Fitting a nanobody to an HTH cro/C1-type domain

A binder at this site has to deal with two kinds of chemistry at once. The target, an HTH cro/C1-type domain-containing protein, presents helices and loops where greasy side chains lie among charges and polar backbone groups. Covering the greasy parts is generally favorable, but a polar group that gives up its water needs a new partner in return.

Target sequence: MTLSIDARALVIESIQDGLAQGTLEIGEAVRRLRVEVTGLHQSQFAKMCKISVRTLVHIEHGEGNQTLKSLNSVFRPFGLKMGVVRIRRDFS

Starting nanobody sequence: QLQLVESGGGLVQAGGSMRLSCAASGTSSPDFVGWHRQAPGKQRELVAKIVGEFPQYDDSVKGRFTISRDNTKNTVYLQMNSLKVEDTAVYYCAAGYLFNIAKTYWGQGTQVTVSS

Here is the predicted structure of the unmutated complex.
Amino acid sequence: MTLSIDARALVIESIQDGLAQGTLEIGEAVRRLRVEVTGLHQSQFAKMCKISVRTLVHIEHGEGNQTLKSLNSVFRPFGLKMGVVRIRRDFS
Amino acid sequence: QLQLVESGGGLVQAGGSMRLSCAASGTSSPDFVGWHRQAPGKQRELVAKIVGEFPQYDDSVKGRFTISRDNTKNTVYLQMNSLKVEDTAVYYCAAGYLFNIAKTYWGQGTQVTVSS
């Protein structure tokens, strides 16, 4: 069998680019990973990420004071974590 | 790397039941496992998948097929009940990891033939 590019991989790449450029909100990025990549409901996704459903709902809606730990719990299954990028001279 | 071995296919009468197995061997358990099928002259189609511990089904098999996972044996099962002639196909197990979903591992397939 021949391995092929998965449309879901393109979704993750688009999400990473949007986050790095500051054009995609973190909550929307998490919602897209959940819906478009995994297809899971919030309760199922929260269980997979080992966080409460309430925490996930707050993350997706951009509400409350979310910790770096809770955000990384969502991103780690996808091989991602929160980090810093260099400010490019064309952006502020 | 991940290797998948399907088993359990064969000939069954319409209305009957059959269980397919997909045993995975490799460095770590896959994040998702799916069953696809391909009937002669048709495109391969997803039948059921399990992401983590959560199953999802194509509408054509809901209520008849059940996907389940035994992590102690690193094996995924597809229980197929109330089989119909149109379920006749080669069934393929596919699996992969969320951190690299562009890479999907496939088994060689197992034939399921449902006779009327």

Every structure and binding outcome here is computed, not measured. Residues are numbered sequentially along each chain, not by an antibody scheme. Each trial makes one substitution in the current lead, the best nanobody so far.

The first trial is F32A in CDR1, where the phenylalanine only grazes target R8. The predicted effect on binding is neutral, so F32 stays. Alanine just reaches target I5, and the backbone of nanobody Y97 gains a hydrogen bond to target R8. The ring may contribute little here, or the new bond may offset its loss.

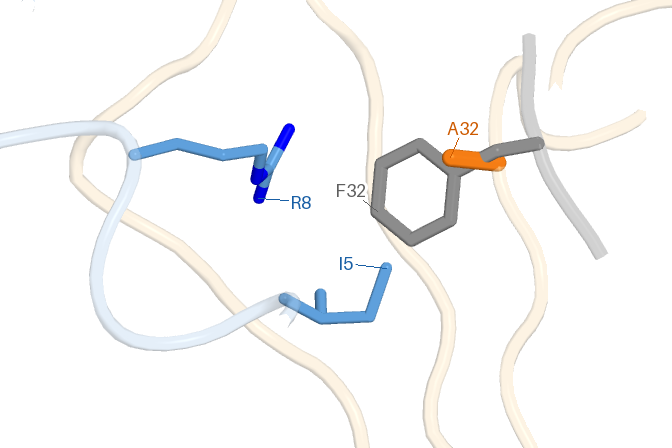
F32A beside target I5 and R8, with the old side chain in gray, the new one in orange and target residues in blue. Throughout, dashed lines are the polar contacts of just the one model drawn; only those that persist from model to model count as bonds in the text.

F54L changes a CDR2 phenylalanine that rests on target L40 and Q44. Of the two designs, the current lead is predicted to be the far better binder. The variant has no reliable modelled pose. Leucine is also hydrophobic, which suggests that the ring's size or flat shape matters.

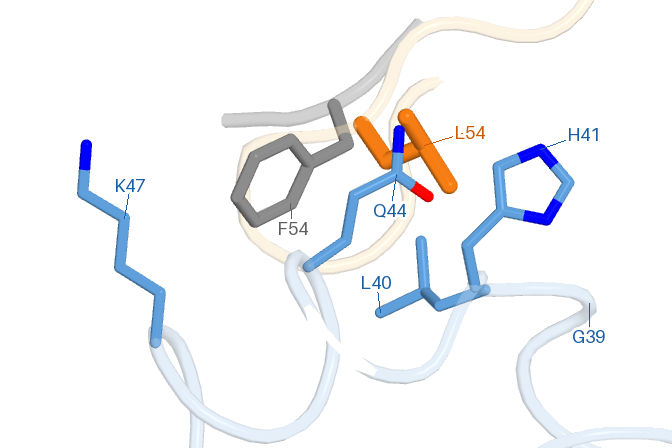
F54L laid onto the earlier design's pose, near target L40, Q44 and K47.

Q56T replaces a CDR2 glutamine that hydrogen bonds to the backbone of target T38. Against the current lead, it likely loses on binding. No dependable pose emerges, but threonine may simply be too short to reach the same backbone group.

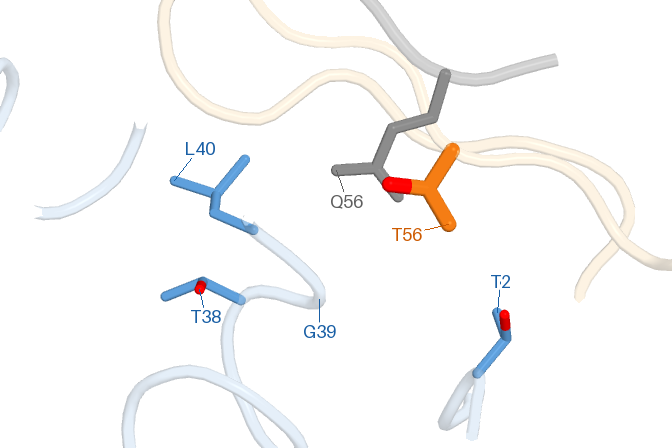
Q56T with target T2, T38, G39 and L40.

In CDR3, L98I alters a leucine lying against target M48, P77 and F78. The predicted outlook is negative, and leucine stays. The variant cannot be placed with confidence. Isoleucine has the same volume but branches nearer the backbone, so shape is a plausible cause.

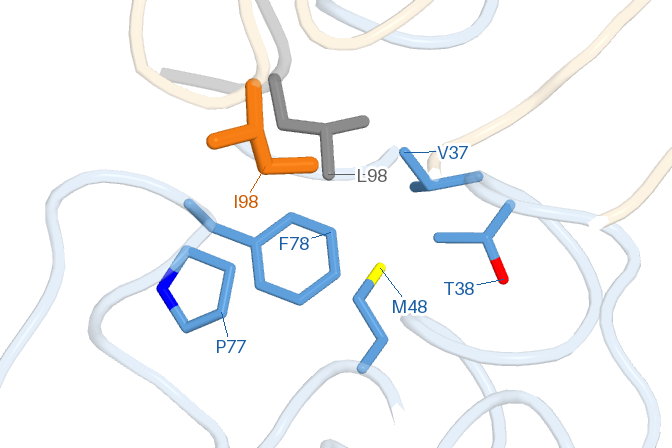
L98I laid onto the earlier design's pose, near target M48, P77 and F78.

G52A adds a methyl group to a CDR2 glycine that has no consistent target contact. Here the better predicted binder is the variant, which becomes the current lead. Alanine packs against target M48, and nanobody K49 gains a hydrogen bond to target T2. The methyl probably fills a small hydrophobic gap and may also steady the loop.

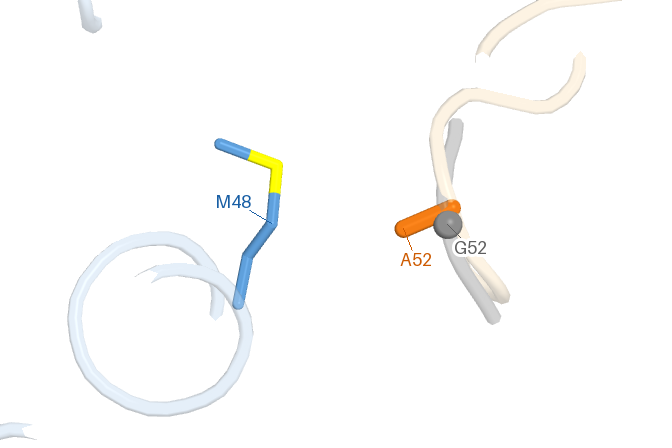
G52A next to target M48.

A102P puts proline in place of a CDR3 alanine that brushes target A9. It likely loses to the current lead and is not kept. Proline packs against target R8 and A9, and nanobody L46 gains contact with target T2 and S4. Nanobody K49 moves its hydrogen bond from target T2 to the L3 backbone, while nanobody F54 and I101 lose their packing against target K47 and A9, respectively. Proline's rigidity may force adjustments that cost more than the added contacts return.

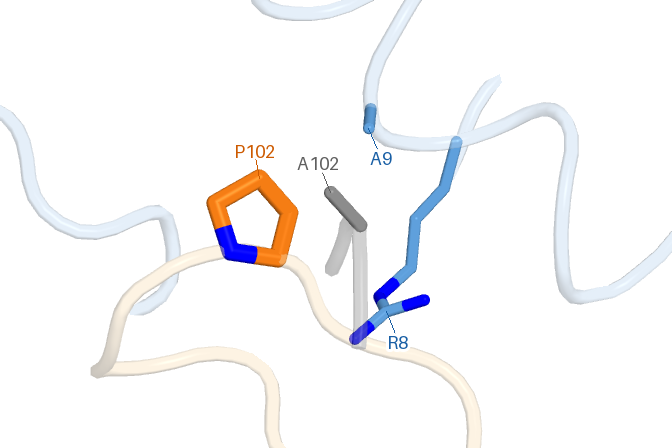
A102P with target R8 and A9.

A52L enlarges the alanine that sits against target M48. The computed outlook is unfavorable, so alanine remains. Leucine still touches that methionine, but the bond from nanobody K49 to target T2 is gone, as is the contact between nanobody F54 and target K47. There seems to be room for a methyl, while a larger group disturbs its neighbors.

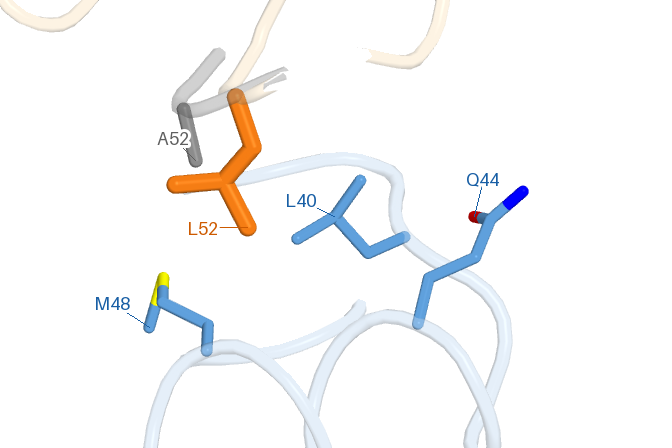
A52L among target L40, Q44 and M48.

F32M returns to the CDR1 phenylalanine, which in the current lead lies against target I5 and R8. Of the two, the variant is expected to bind better, and it takes over as the current lead. Methionine keeps the contact with target I5. The backbones of nanobody Y97 and N100 gain hydrogen bonds to target R8, and nanobody K49 gains one to the backbone of target L3, although nanobody L98 and T104 stop packing against target P77 and I5, respectively. A flexible chain may leave the arginine room to find partners while covering the isoleucine better than alanine does.

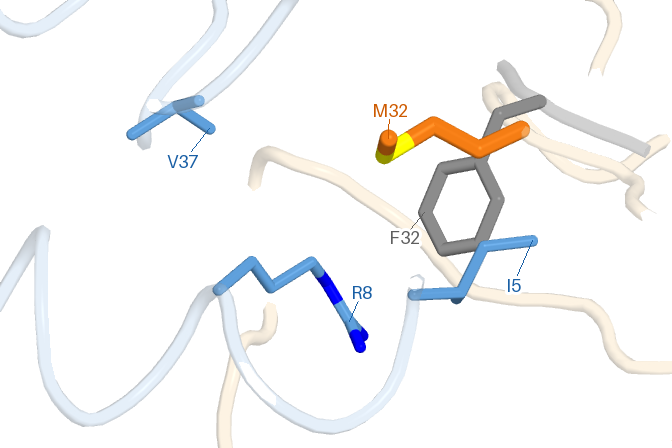
F32M with target I5, R8 and V37.

F54D swaps in aspartate for the ring now touching target L40, Q44 and K47. Against the current lead, it likely loses by a wide margin. Its pose is uncertain. With leucine also faring poorly, the inference is that this patch prefers a broad aromatic face, even over a negative charge near its lysine.

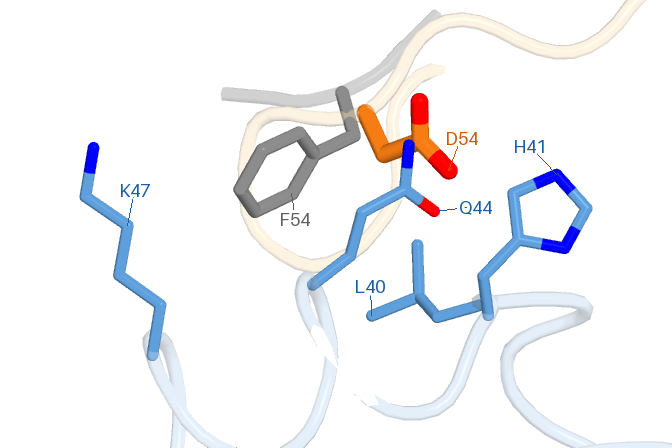
F54D laid onto the earlier design's pose, near target L40, Q44 and K47.

L98F replaces the CDR3 leucine, which now contacts target M48 and F78. The binding forecast is negative, and leucine is retained. Phenylalanine keeps both contacts and adds target V37, T38 and P77, so the contacts alone do not explain the result. Crowding is one possibility.

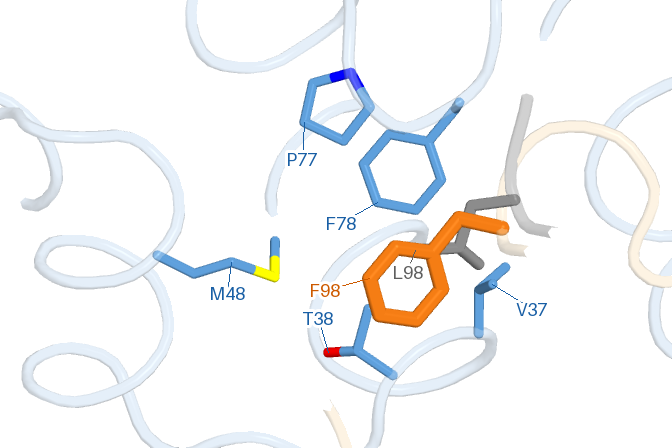
L98F among target V37, T38, M48, P77 and F78.

E53D shortens a CDR2 glutamate that forms a salt bridge with target K47. Neither design is predicted to bind clearly better, so E53 stays. Aspartate makes no consistent target contact, and nanobody F54 also loses touch with target K47. The salt bridge seems to be worth little, as is common for charge pairs exposed to water.

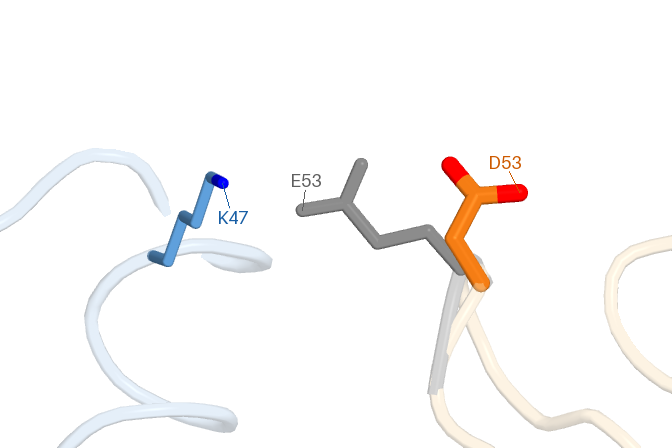
E53D beside target K47.

A95S adds a hydroxyl to a CDR3 alanine at the fringe of target I5. It likely ties with the current lead on binding and is not carried forward. Serine makes the same glancing contact, probably too slight for its polarity to matter.

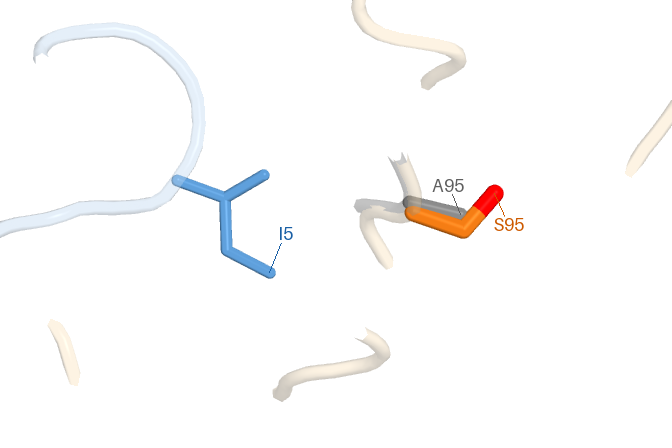
A95S beside target I5.

K49V replaces the CDR2 lysine that hydrogen bonds to the backbone of target L3. The predicted outlook is positive, and this variant becomes the current lead. Valine packs against target I5, while nanobody T104 gains a hydrogen bond to target D6. A compact nonpolar group probably suits the isoleucine better than a charge that is costly to pull out of water.

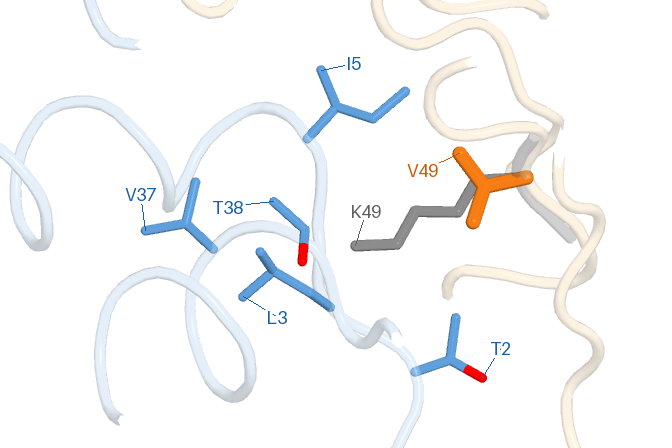
K49V with target T2, L3, I5, V37 and T38.

V49T exchanges a methyl for a hydroxyl on the valine touching target I5. Between the two, the better predicted binder is the current lead. Threonine only skims target I5, and the bond from nanobody T104 to target D6 disappears. Since the two side chains have nearly the same shape, nonpolar character appears to be what counts.

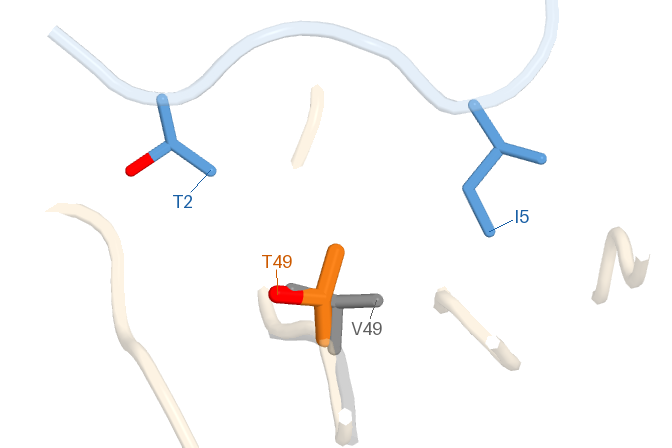
V49T with target T2 and I5.

Q56H changes the glutamine that bonds to the backbone of target T38 and rests against target G39. It likely loses heavily to the current lead on binding. Histidine keeps the glycine contact but not the hydrogen bond, and the nanobody shifts. Its L46, F54 and T104 lose interactions with target T2, K47 and D6, respectively. The glutamine's bond may help hold the whole interface in register.

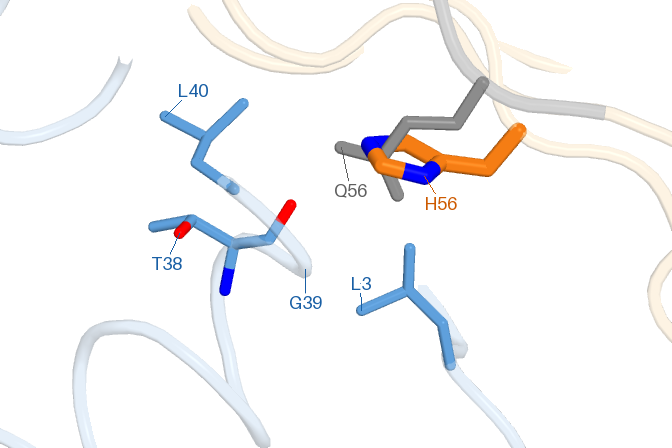
Q56H with target L3, T38, G39 and L40.

Q56F puts phenylalanine in place of the same glutamine, beside target T38 and G39. The computed outlook is strongly negative, and glutamine stays. There is no trustworthy pose to inspect, but a phenyl ring cannot supply the hydrogen bond. Together with threonine and histidine, it suggests that both glutamine's reach and its amide matter.

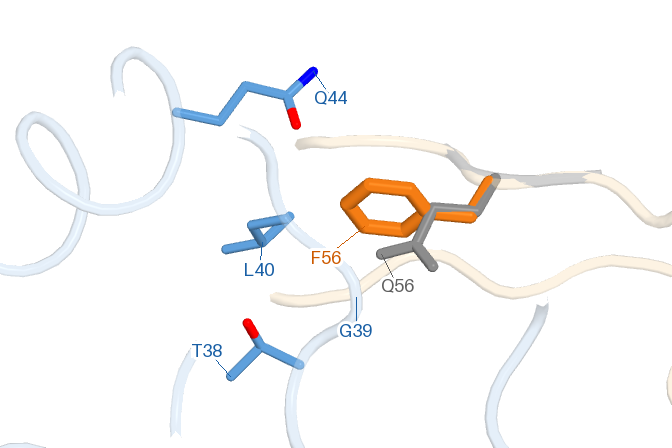
Q56F laid onto the earlier design's pose, near target T38, G39 and L40.

L98F is tried again, now with V49 in place and the leucine still against target M48 and F78. Of the two, the current lead is expected to bind better. The ring touches target I12, V37, T38, M48, P77 and F78. Nanobody H36 gains interactions with target S4 and I5, and nanobody Q56 bonds to target R8. However, CDR3 loses backbone hydrogen bonds from Y97 and K103 to target R8 and from F99 to target P77. The ring probably fits poorly in both settings, here displacing its own loop.

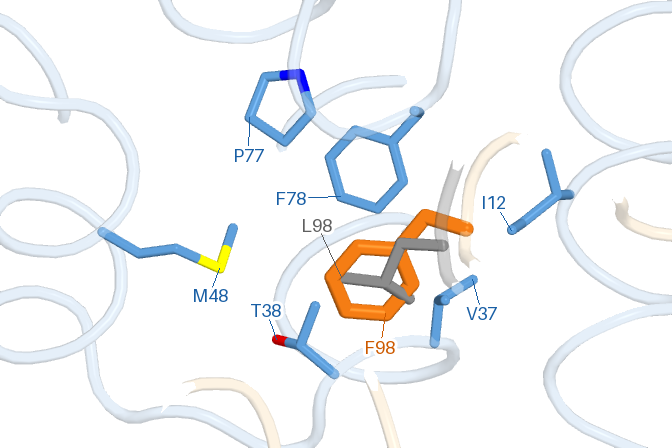
L98F among target I12, V37, T38, M48, P77 and F78.

The best design in the series carries G52A, F32M and K49V. It is predicted to bind far better than the starting nanobody, and its interface is modelled with confidence.

Final nanobody sequence: QLQLVESGGGLVQAGGSMRLSCAASGTSSPDMVGWHRQAPGKQRELVAVIVAEFPQYDDSVKGRFTISRDNTKNTVYLQMNSLKVEDTAVYYCAAGYLFNIAKTYWGQGTQVTVSS

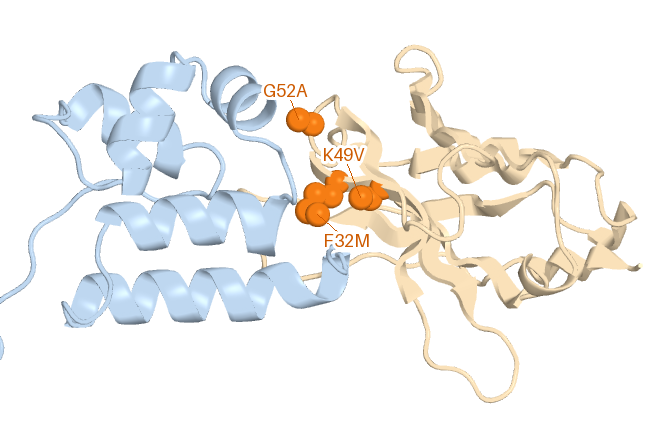
The whole final complex, with the target in pale blue, the nanobody in pale orange and side chains that differ from the start as orange spheres.

For this target, the predictions favor a binder built around three positions: an aromatic ring at 54 against target L40, Q44 and K47, glutamine at 56 reaching the backbone of target T38, and leucine at 98 against target M48 and F78. Around these, they favor nonpolar side chains of fitting size, with methionine at 32 and valine at 49 covering target I5, and alanine at 52 meeting target M48. They also appear to favor a CDR3 backbone that can hydrogen bond to target R8 and P77. Nanobody positions 53 and 95 tolerate the conservative changes tried.

The largest predicted losses come from removing the ring at nanobody position 54 or introducing one at 56. Also best avoided are threonine at 56, a charged or polar group at 49, extra bulk at 52 or 98, altered branching at 98 and proline at 102, even where a substitution touches more of the target.